Q: The target is the DnaJ domain protein from Ehrlichia japonica.

Target sequence: MSEIMASTLNKVMNEVNTYNHSKSTSSSLSKEEALEILGLEKNATQEQINAAYHKLMKSIHPDKGGSPYLAQKLNAARDTLLD

Starting binder sequence: SKKIDKLIDKILKAIKKAKKLIKEMKNSPKPDEEKIRIIQNIIVYVIIAMAQIFVIVEDEPVDKKEEKELEEFFEKVAKILLKFVKALKKEENN

Modelled complex:
Amino acid sequence: MSEIMASTLNKVMNEVNTYNHSKSTSSSLSKEEALEILGLEKNATQEQINAAYHKLMKSIHPDKGGSPYLAQKLNAARDTLLD
Amino acid sequence: SKKIDKLIDKILKAIKKAKKLIKEMKNSPKPDEEKIRIIQNIIVYVIIAMAQIFVIVEDEPVDKKEEKELEEFFEKVAKILLKFVKALKKEENN
């Protein structure tokens, strides 16, 4: 597993999280935006949505040096698609 | 991998769009809230696309040559994104 890729991703996530923390507001997502965030096609099933969400959350969750801001974006994307 | 190539293309296109918008804001006498919001969304989109690549590599490891190329790509993109954040901070302080 590439630790350089993980470290680089964490560095940029932390910088963006710091920048967006002071500007954090809830915003509605379109279904198209939510699909792009989760890397899914328009016909994604609920199982595919949950699987994509969990895989991405595993990588960006604050417990693994991720970003609460980006975790909130993933939560919003899943909620939008599962409505 | 075709999924990784598609994501790289999306990242490069998004970066090109953000660079264009930053240049346009530089030529404007006052802050453009719409362009700022679009650039903010691009930064998030690129980071999530990078995370999608990382997940793919975790599930299906690539050879050492492709891994090194992806590491260099991540580092280059990260530097560009940090420059975008700096540009946004400067615009918001005006």

A: All structures and binding effects here are computed rather than measured, and they may be mistaken.

Q: Could E67R with L81Y boost the binder's affinity for the target?

A: No, binding is predicted to stay level. Both sit in the binder's third helix. Arg67 still touches target Ser2 but loses the glutamate's hydrogen bond to its backbone. Tyr81 lies against target Val12 and Val16, where leucine only grazed Val12. The changes may offset each other, or both may matter little. The starting design remains the parent, the best so far.

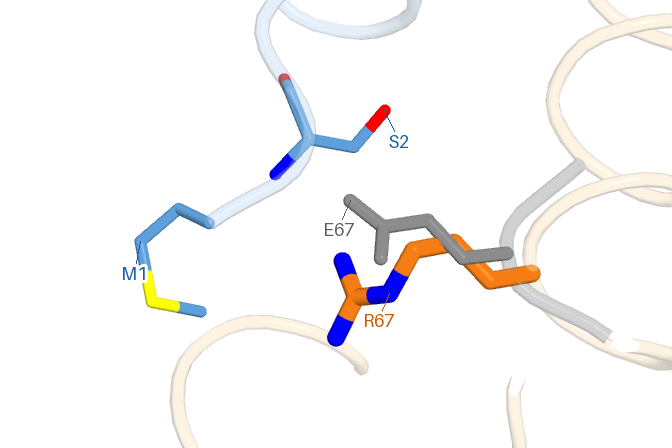
E67R beside target Met1 and Ser2, with the old side chain gray, the new one orange and the target's residues blue. Dashes in these pictures mark polar contacts in a single prediction; the text goes by what most predictions agree on, which may be fewer bonds.

Q: Does E58K with E92R improve binding, or is it a liability?

A: Neither; it's predicted to be neutral, so the parent stays. Binder Lys58 rests on target Met1 as glutamate did. Arg92 keeps the hydrogen bond to target Tyr19 but turns a salt bridge with target Lys23 into a meeting of like charges. That bridge may contribute little.

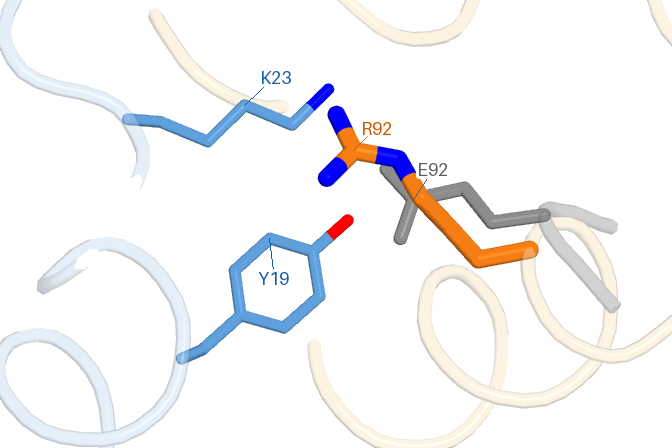
E92R with target Tyr19 and Lys23.

Q: What's the binding outcome of I48F?

A: A large predicted improvement. In the binder's second helix, Ile48 packed only against target Ile37. Phenylalanine keeps that contact and reaches target Ile60, Leu70, Lys73 and Leu74. Its flat ring appears to fill a mostly hydrophobic pocket that isoleucine left partly empty. This design becomes the parent.

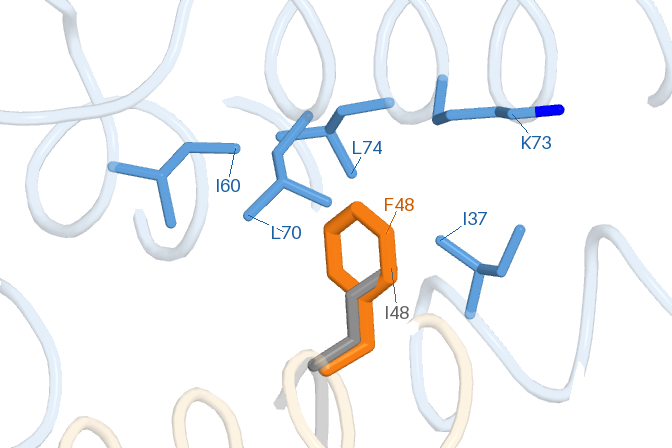
I48F among target Ile37, Ile60, Leu70, Lys73 and Leu74.

Q: Does V55I compromise binding relative to the parent?

A: No, it's expected to match it. Valine and isoleucine at this second-helix position both lean on target Lys55 and Leu56, so the added carbon finds no new partner. Val55 stays.

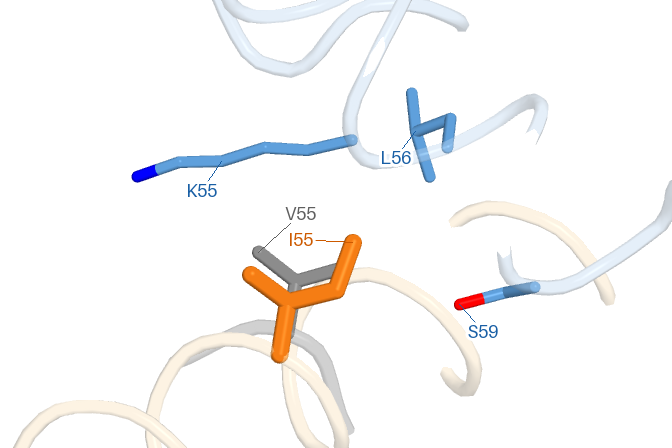
V55I near target Lys55, Leu56 and Ser59.

Q: Is the effect of E67Y on affinity enhancing, neutral or detrimental?

A: Neutral, by prediction. Tyrosine gives up the backbone hydrogen bond to target Ser2 and only brushes Ser2 and Met5, suggesting that this bond is dispensable. The mutation is dropped.

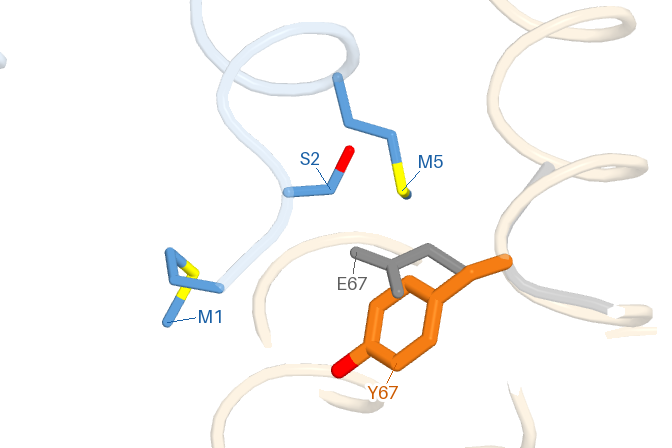
E67Y by target Met1, Ser2 and Met5.

Q: Could V44Y with I47F strengthen binding?

A: No, it's predicted to reduce binding. Binder Tyr44 hydrogen-bonds to target Tyr69 and touches Val16 and Lys73, but leaves Leu70. Binder Phe47 trades target Val16 for Leu9, Met13 and Ile60. Elsewhere, binder Glu71 loses its hydrogen bond to target Ser2, and binder Val55 leaves target Leu56. The added rings may crowd the interface, though neither can be blamed alone. The parent stays.

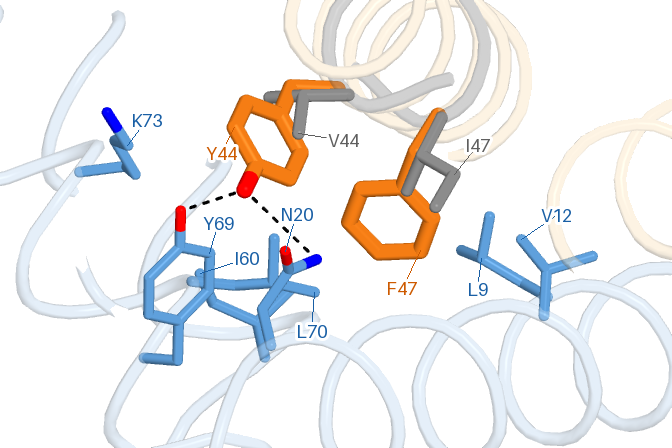
I47F and V44Y with target Leu9, Val12, Ile60, Tyr69, Leu70 and Lys73.

Q: Does I53Y help binding, or is it a liability?

A: Neither; the prediction is neutral. This second-helix isoleucine hardly reached target Met5, while tyrosine packs against it. However, the salt bridge from binder Asp59 to target Lys55 disappears, along with contacts to target Met1 and Thr8, perhaps cancelling the gain. Ile53 stays.

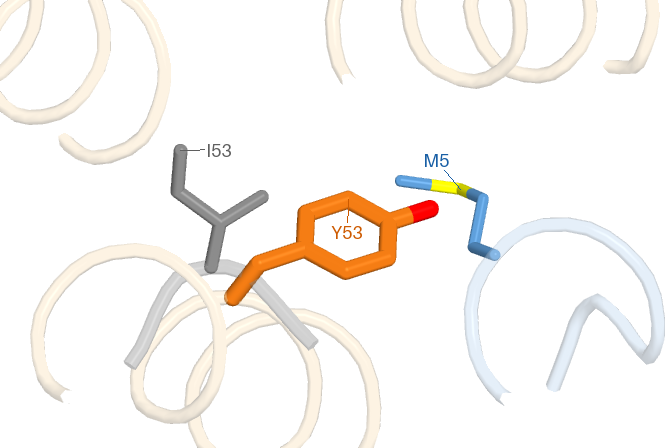
I53Y next to target Met5.

Q: What happens to binding with F48W and L70I?

A: A large predicted reduction. Binder Trp48 retains target Ile60, Leu70 and Leu74 and adds Leu56, but loses Ile37 and Lys73, and the binder shifts on the target. Binder Ile70 touches target Met5 as leucine did. Tryptophan being too bulky for the pocket is a plausible cause, although this step doesn't isolate it. Both mutations are discarded.

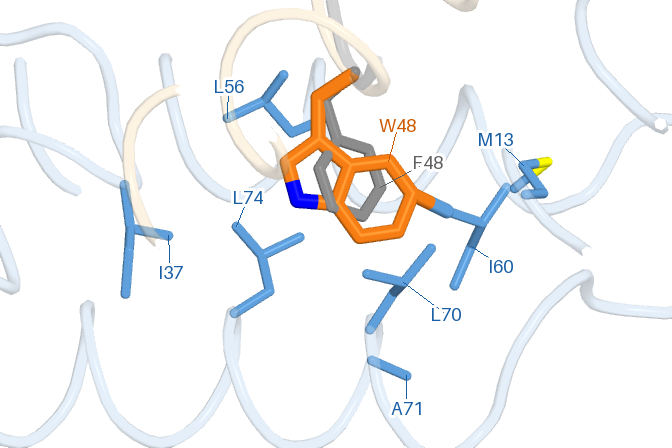
F48W, with the old binder laid onto the new pose, among target Ile37, Leu56, Ile60, Leu70 and Leu74.

Q: Does Q52F compromise binding relative to the parent?

A: Yes, it's predicted to. Gln52, in the binder's second helix, hydrogen-bonds to the backbone of target Glu36 and Ile37. Phenylalanine keeps the contact with target Leu56 but cannot make those bonds, probably leaving the backbone's polar groups without a partner. Gln52 stays.

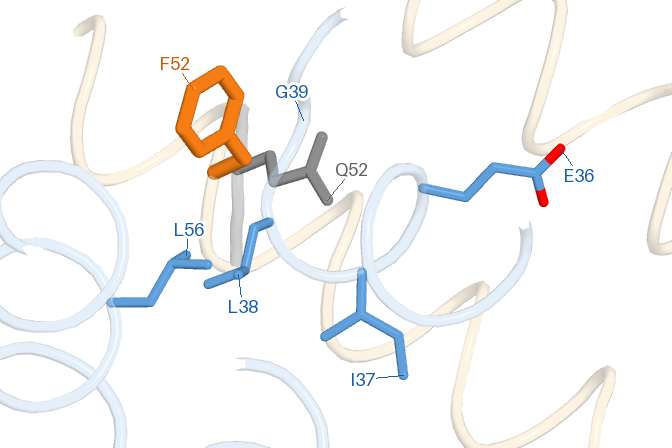
Q52F beside target Glu36, Ile37 and Leu56.

Q: How would you classify A51I with V85L: enhancing, neutral or detrimental?

A: Enhancing, as modelled. Binder Ala51 scarcely reached target Leu9, Leu56 and Ile60, and isoleucine packs against them all. In the third helix, Leu85 adds target Glu15 and Val16 to valine's contact with Tyr19. Both larger hydrophobic side chains seem to fill spare room, so the credit can't be divided. The pair joins the parent.

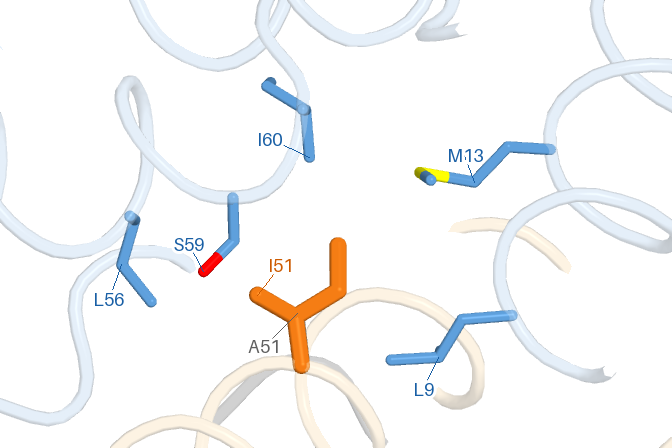
A51I with target Leu9, Leu56 and Ile60.

Q: Could F48L with L82Q raise affinity?

A: No, it's expected to lower it sharply. Binder Leu48 holds target Ile37 and Leu74 but lets go of Leu70 and Lys73. Binder Gln82 gains a hydrogen bond to target Glu15 and loses leucine's contact with Lys11. An underfilled pocket would agree with the earlier isoleucine result, though Gln82 may share the blame. Neither is kept.

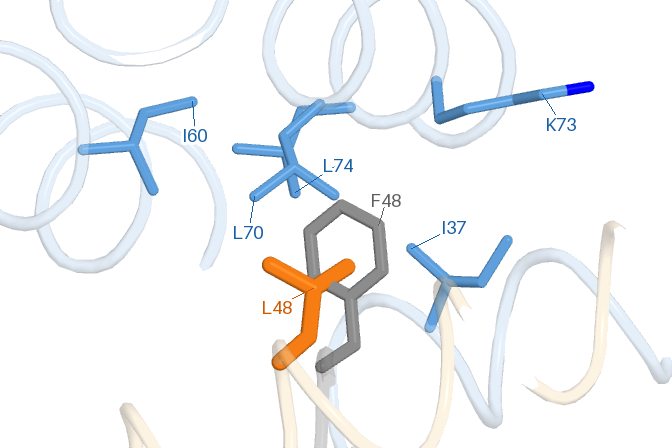
F48L among target Ile37, Ile60, Leu70, Lys73 and Leu74.

Q: Is E67H with E71D an improvement or a liability?

A: Neither; it's computed to be neutral. Both new binder residues hydrogen-bond to target Ser2, as the glutamates did. The shorter Asp71 still touches target Ile4 but no longer Met5. This patch near the start of the target's chain seems tolerant, and the parent stays.

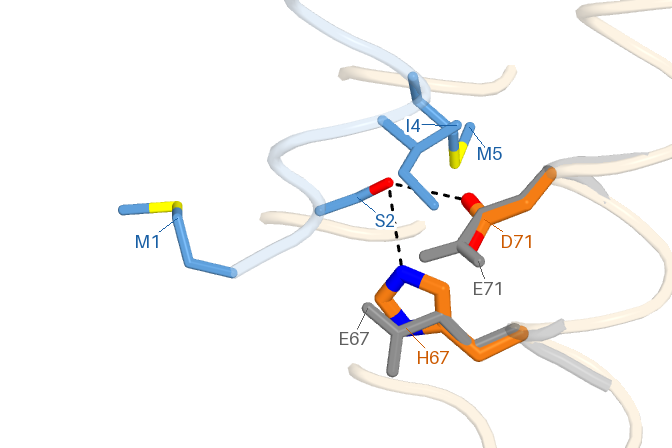
E71D and E67H with target Ser2, Ile4 and Met5.

Q: What's the binding outcome of Q52R with L82F?

A: A predicted reduction. Binder Arg52 lies against target Gly39 and Leu56, without glutamine's backbone hydrogen bonds. Binder Phe82 adds target Val12 to its contacts with Lys11 and Glu15. Target Glu36 also loses its bonds to binder Lys10 and Tyr45. Given Q52F, losing glutamine is the likelier cause, but the pair leaves that uncertain. Both are dropped.

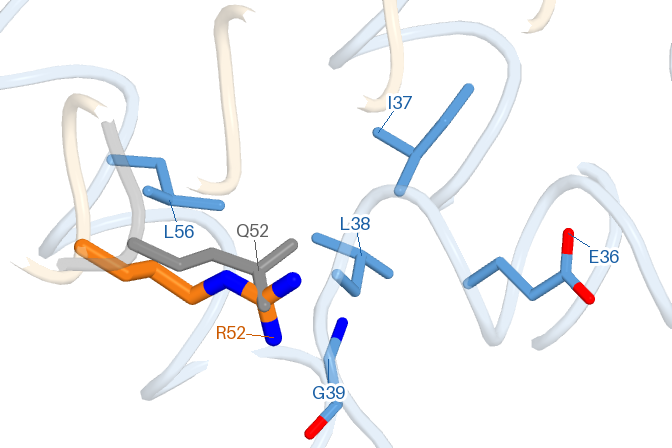
Q52R near target Glu36, Ile37, Gly39 and Leu56.

Q: Does E75D with L88K compromise binding?

A: No, it's expected to match the parent, which stays. In the third helix, Asp75 loses the contact with target Ile4 and just skims Thr8. Lys88 still rests on target Tyr19 and adds a hydrogen bond to it, but sits near the like-charged Lys23. Binder Gln40 moves its hydrogen bond from target Tyr19 to Tyr69. These exchanges appear to balance.

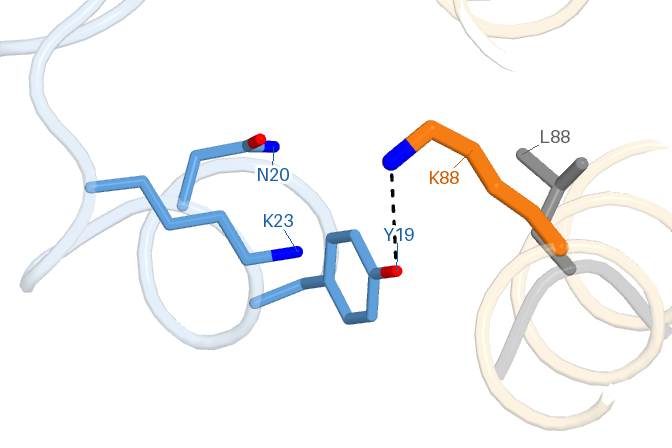
L88K with target Tyr19 and Lys23.

Q: Is E67R on its own enhancing, neutral or detrimental?

A: Neutral in the prediction. Arginine again touches target Ser2 without bonding to its backbone. With tyrosine and histidine also tolerated, binder position 67 seems to care little about charge or shape. Glu67 stays.

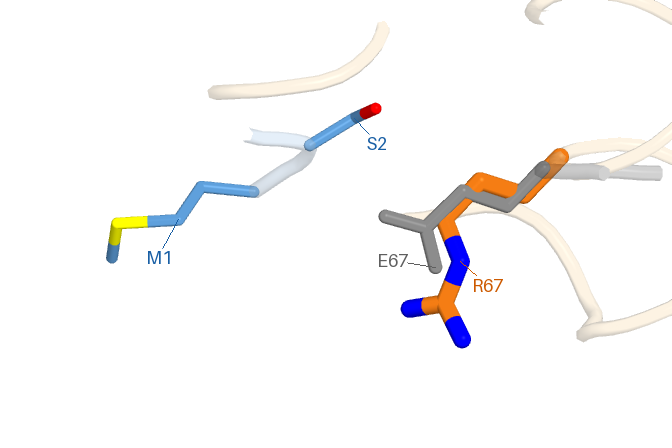
E67R beside target Met1 and Ser2.

Q: Could Q52E boost binding?

A: No, it's predicted to weaken it. Glutamate has nearly glutamine's shape, yet it loses the bonds to the backbone of target Glu36 and Ile37 and only grazes Gly39 and Leu56. Lacking the amide NH2, it cannot donate hydrogen bonds to backbone carbonyls, and its charge may also repel Glu36. Phenylalanine and arginine lose these bonds too, which suggests they matter. Gln52 is retained.

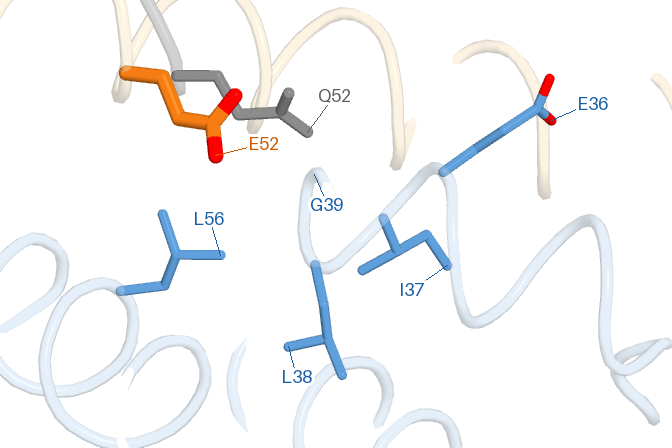
Q52E by target Glu36, Ile37, Gly39 and Leu56.

Q: Does Q40N with L85Y improve binding, or is it a liability?

A: It's predicted to improve binding. In the second helix, Asn40 stays against target Tyr19 but hydrogen-bonds to Asn20 instead. Binder Tyr85 covers the same target Glu15, Val16 and Tyr19 as leucine, and binder Lys89 gains a salt bridge with target Glu15. A broad ring may suit this partly polar surface, but the contacts don't show which mutation helps. Both enter the parent.

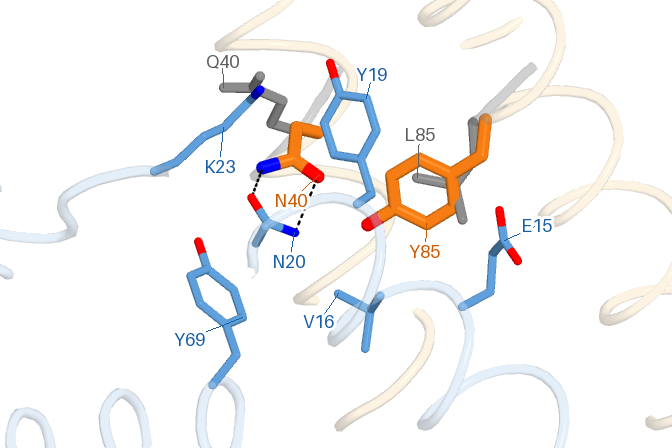
L85Y and Q40N with target Glu15, Val16, Tyr19 and Asn20.

Q: What does V57L with L70V do to binding?

A: No meaningful shift is predicted. Binder Leu57 packs on target Met5, which valine hardly touched, and binder Val70 keeps leucine's contact with that same methionine. Met5 seems to accept various hydrophobic neighbors without favoring this pair. The parent stays.

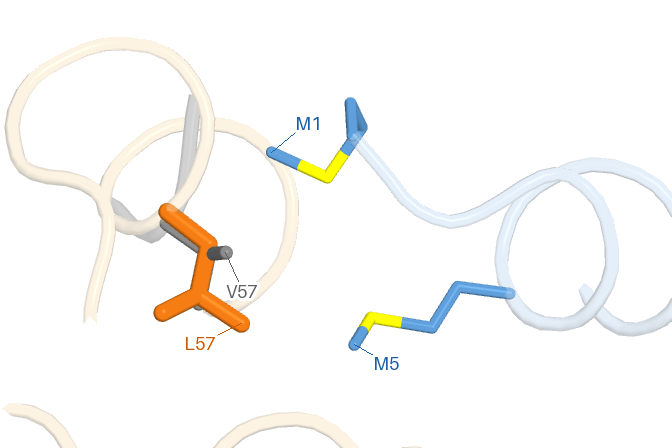
V57L with target Met1 and Met5.

Q: Does Y45M with I47F compromise binding relative to the parent?

A: No, it's modelled as a match. Binder Met45 touches target Glu36 and Ile37 but loses tyrosine's hydrogen bond to Glu33, and binder Lys10 loses its salt bridge with target Glu36. Binder Phe47 keeps target Val12 and trades Val16 for Leu9, Met13, Ile60 and Leu70. As before, a design with this ring gains contacts without coming out ahead, so neither mutation is kept.

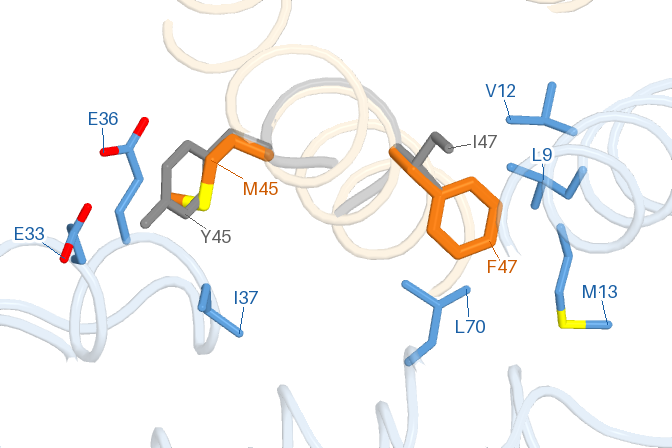
I47F and Y45M with target Leu9, Val12, Met13, Glu33, Glu36, Ile37 and Leu70.

Q: Which design is best overall?

A: The one carrying Q40N, I48F, A51I and V85Y, the last reached by way of leucine. It is predicted to bind far better than the start, with a confidently modelled interface.

Its sequence: SKKIDKLIDKILKAIKKAKKLIKEMKNSPKPDEEKIRIINNIIVYVIFAMIQIFVIVEDEPVDKKEEKELEEFFEKVAKILLKFYKALKKEENN

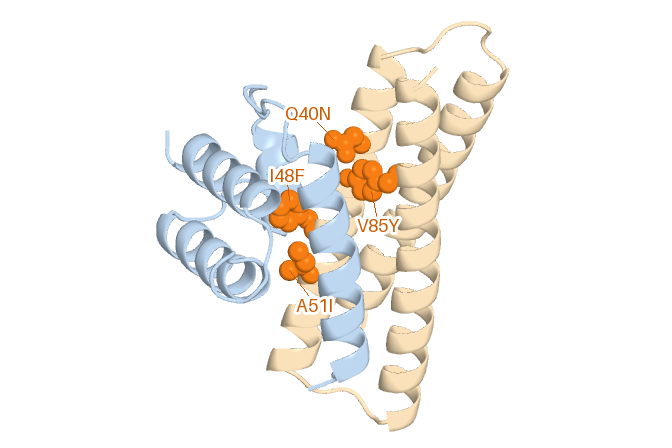
The whole final complex, with the target pale blue, the binder pale orange and side chains that differ from the start as orange spheres.

Q: What does this target want from a binder?

A: The predictions favor a well-fitted hydrophobic center with a precise polar contact beside it. Above all, they favor phenylalanine at binder position 48, against target Ile37, Leu70, Lys73 and Leu74, and glutamine at 52, bonding to the backbone of target Glu36 and Ile37. They also favor isoleucine at 51 against target Leu9 and Ile60, tyrosine at 85 across target Glu15, Val16 and Tyr19, and asparagine at 40 by target Asn20, though each arrived in a paired step.

They argue against smaller aliphatic residues or tryptophan at 48, aromatic or charged replacements at 52, and rings at 44 and 47 together. Changes near the start of the target's chain, and charge swaps near its Lys23, offer little predicted gain.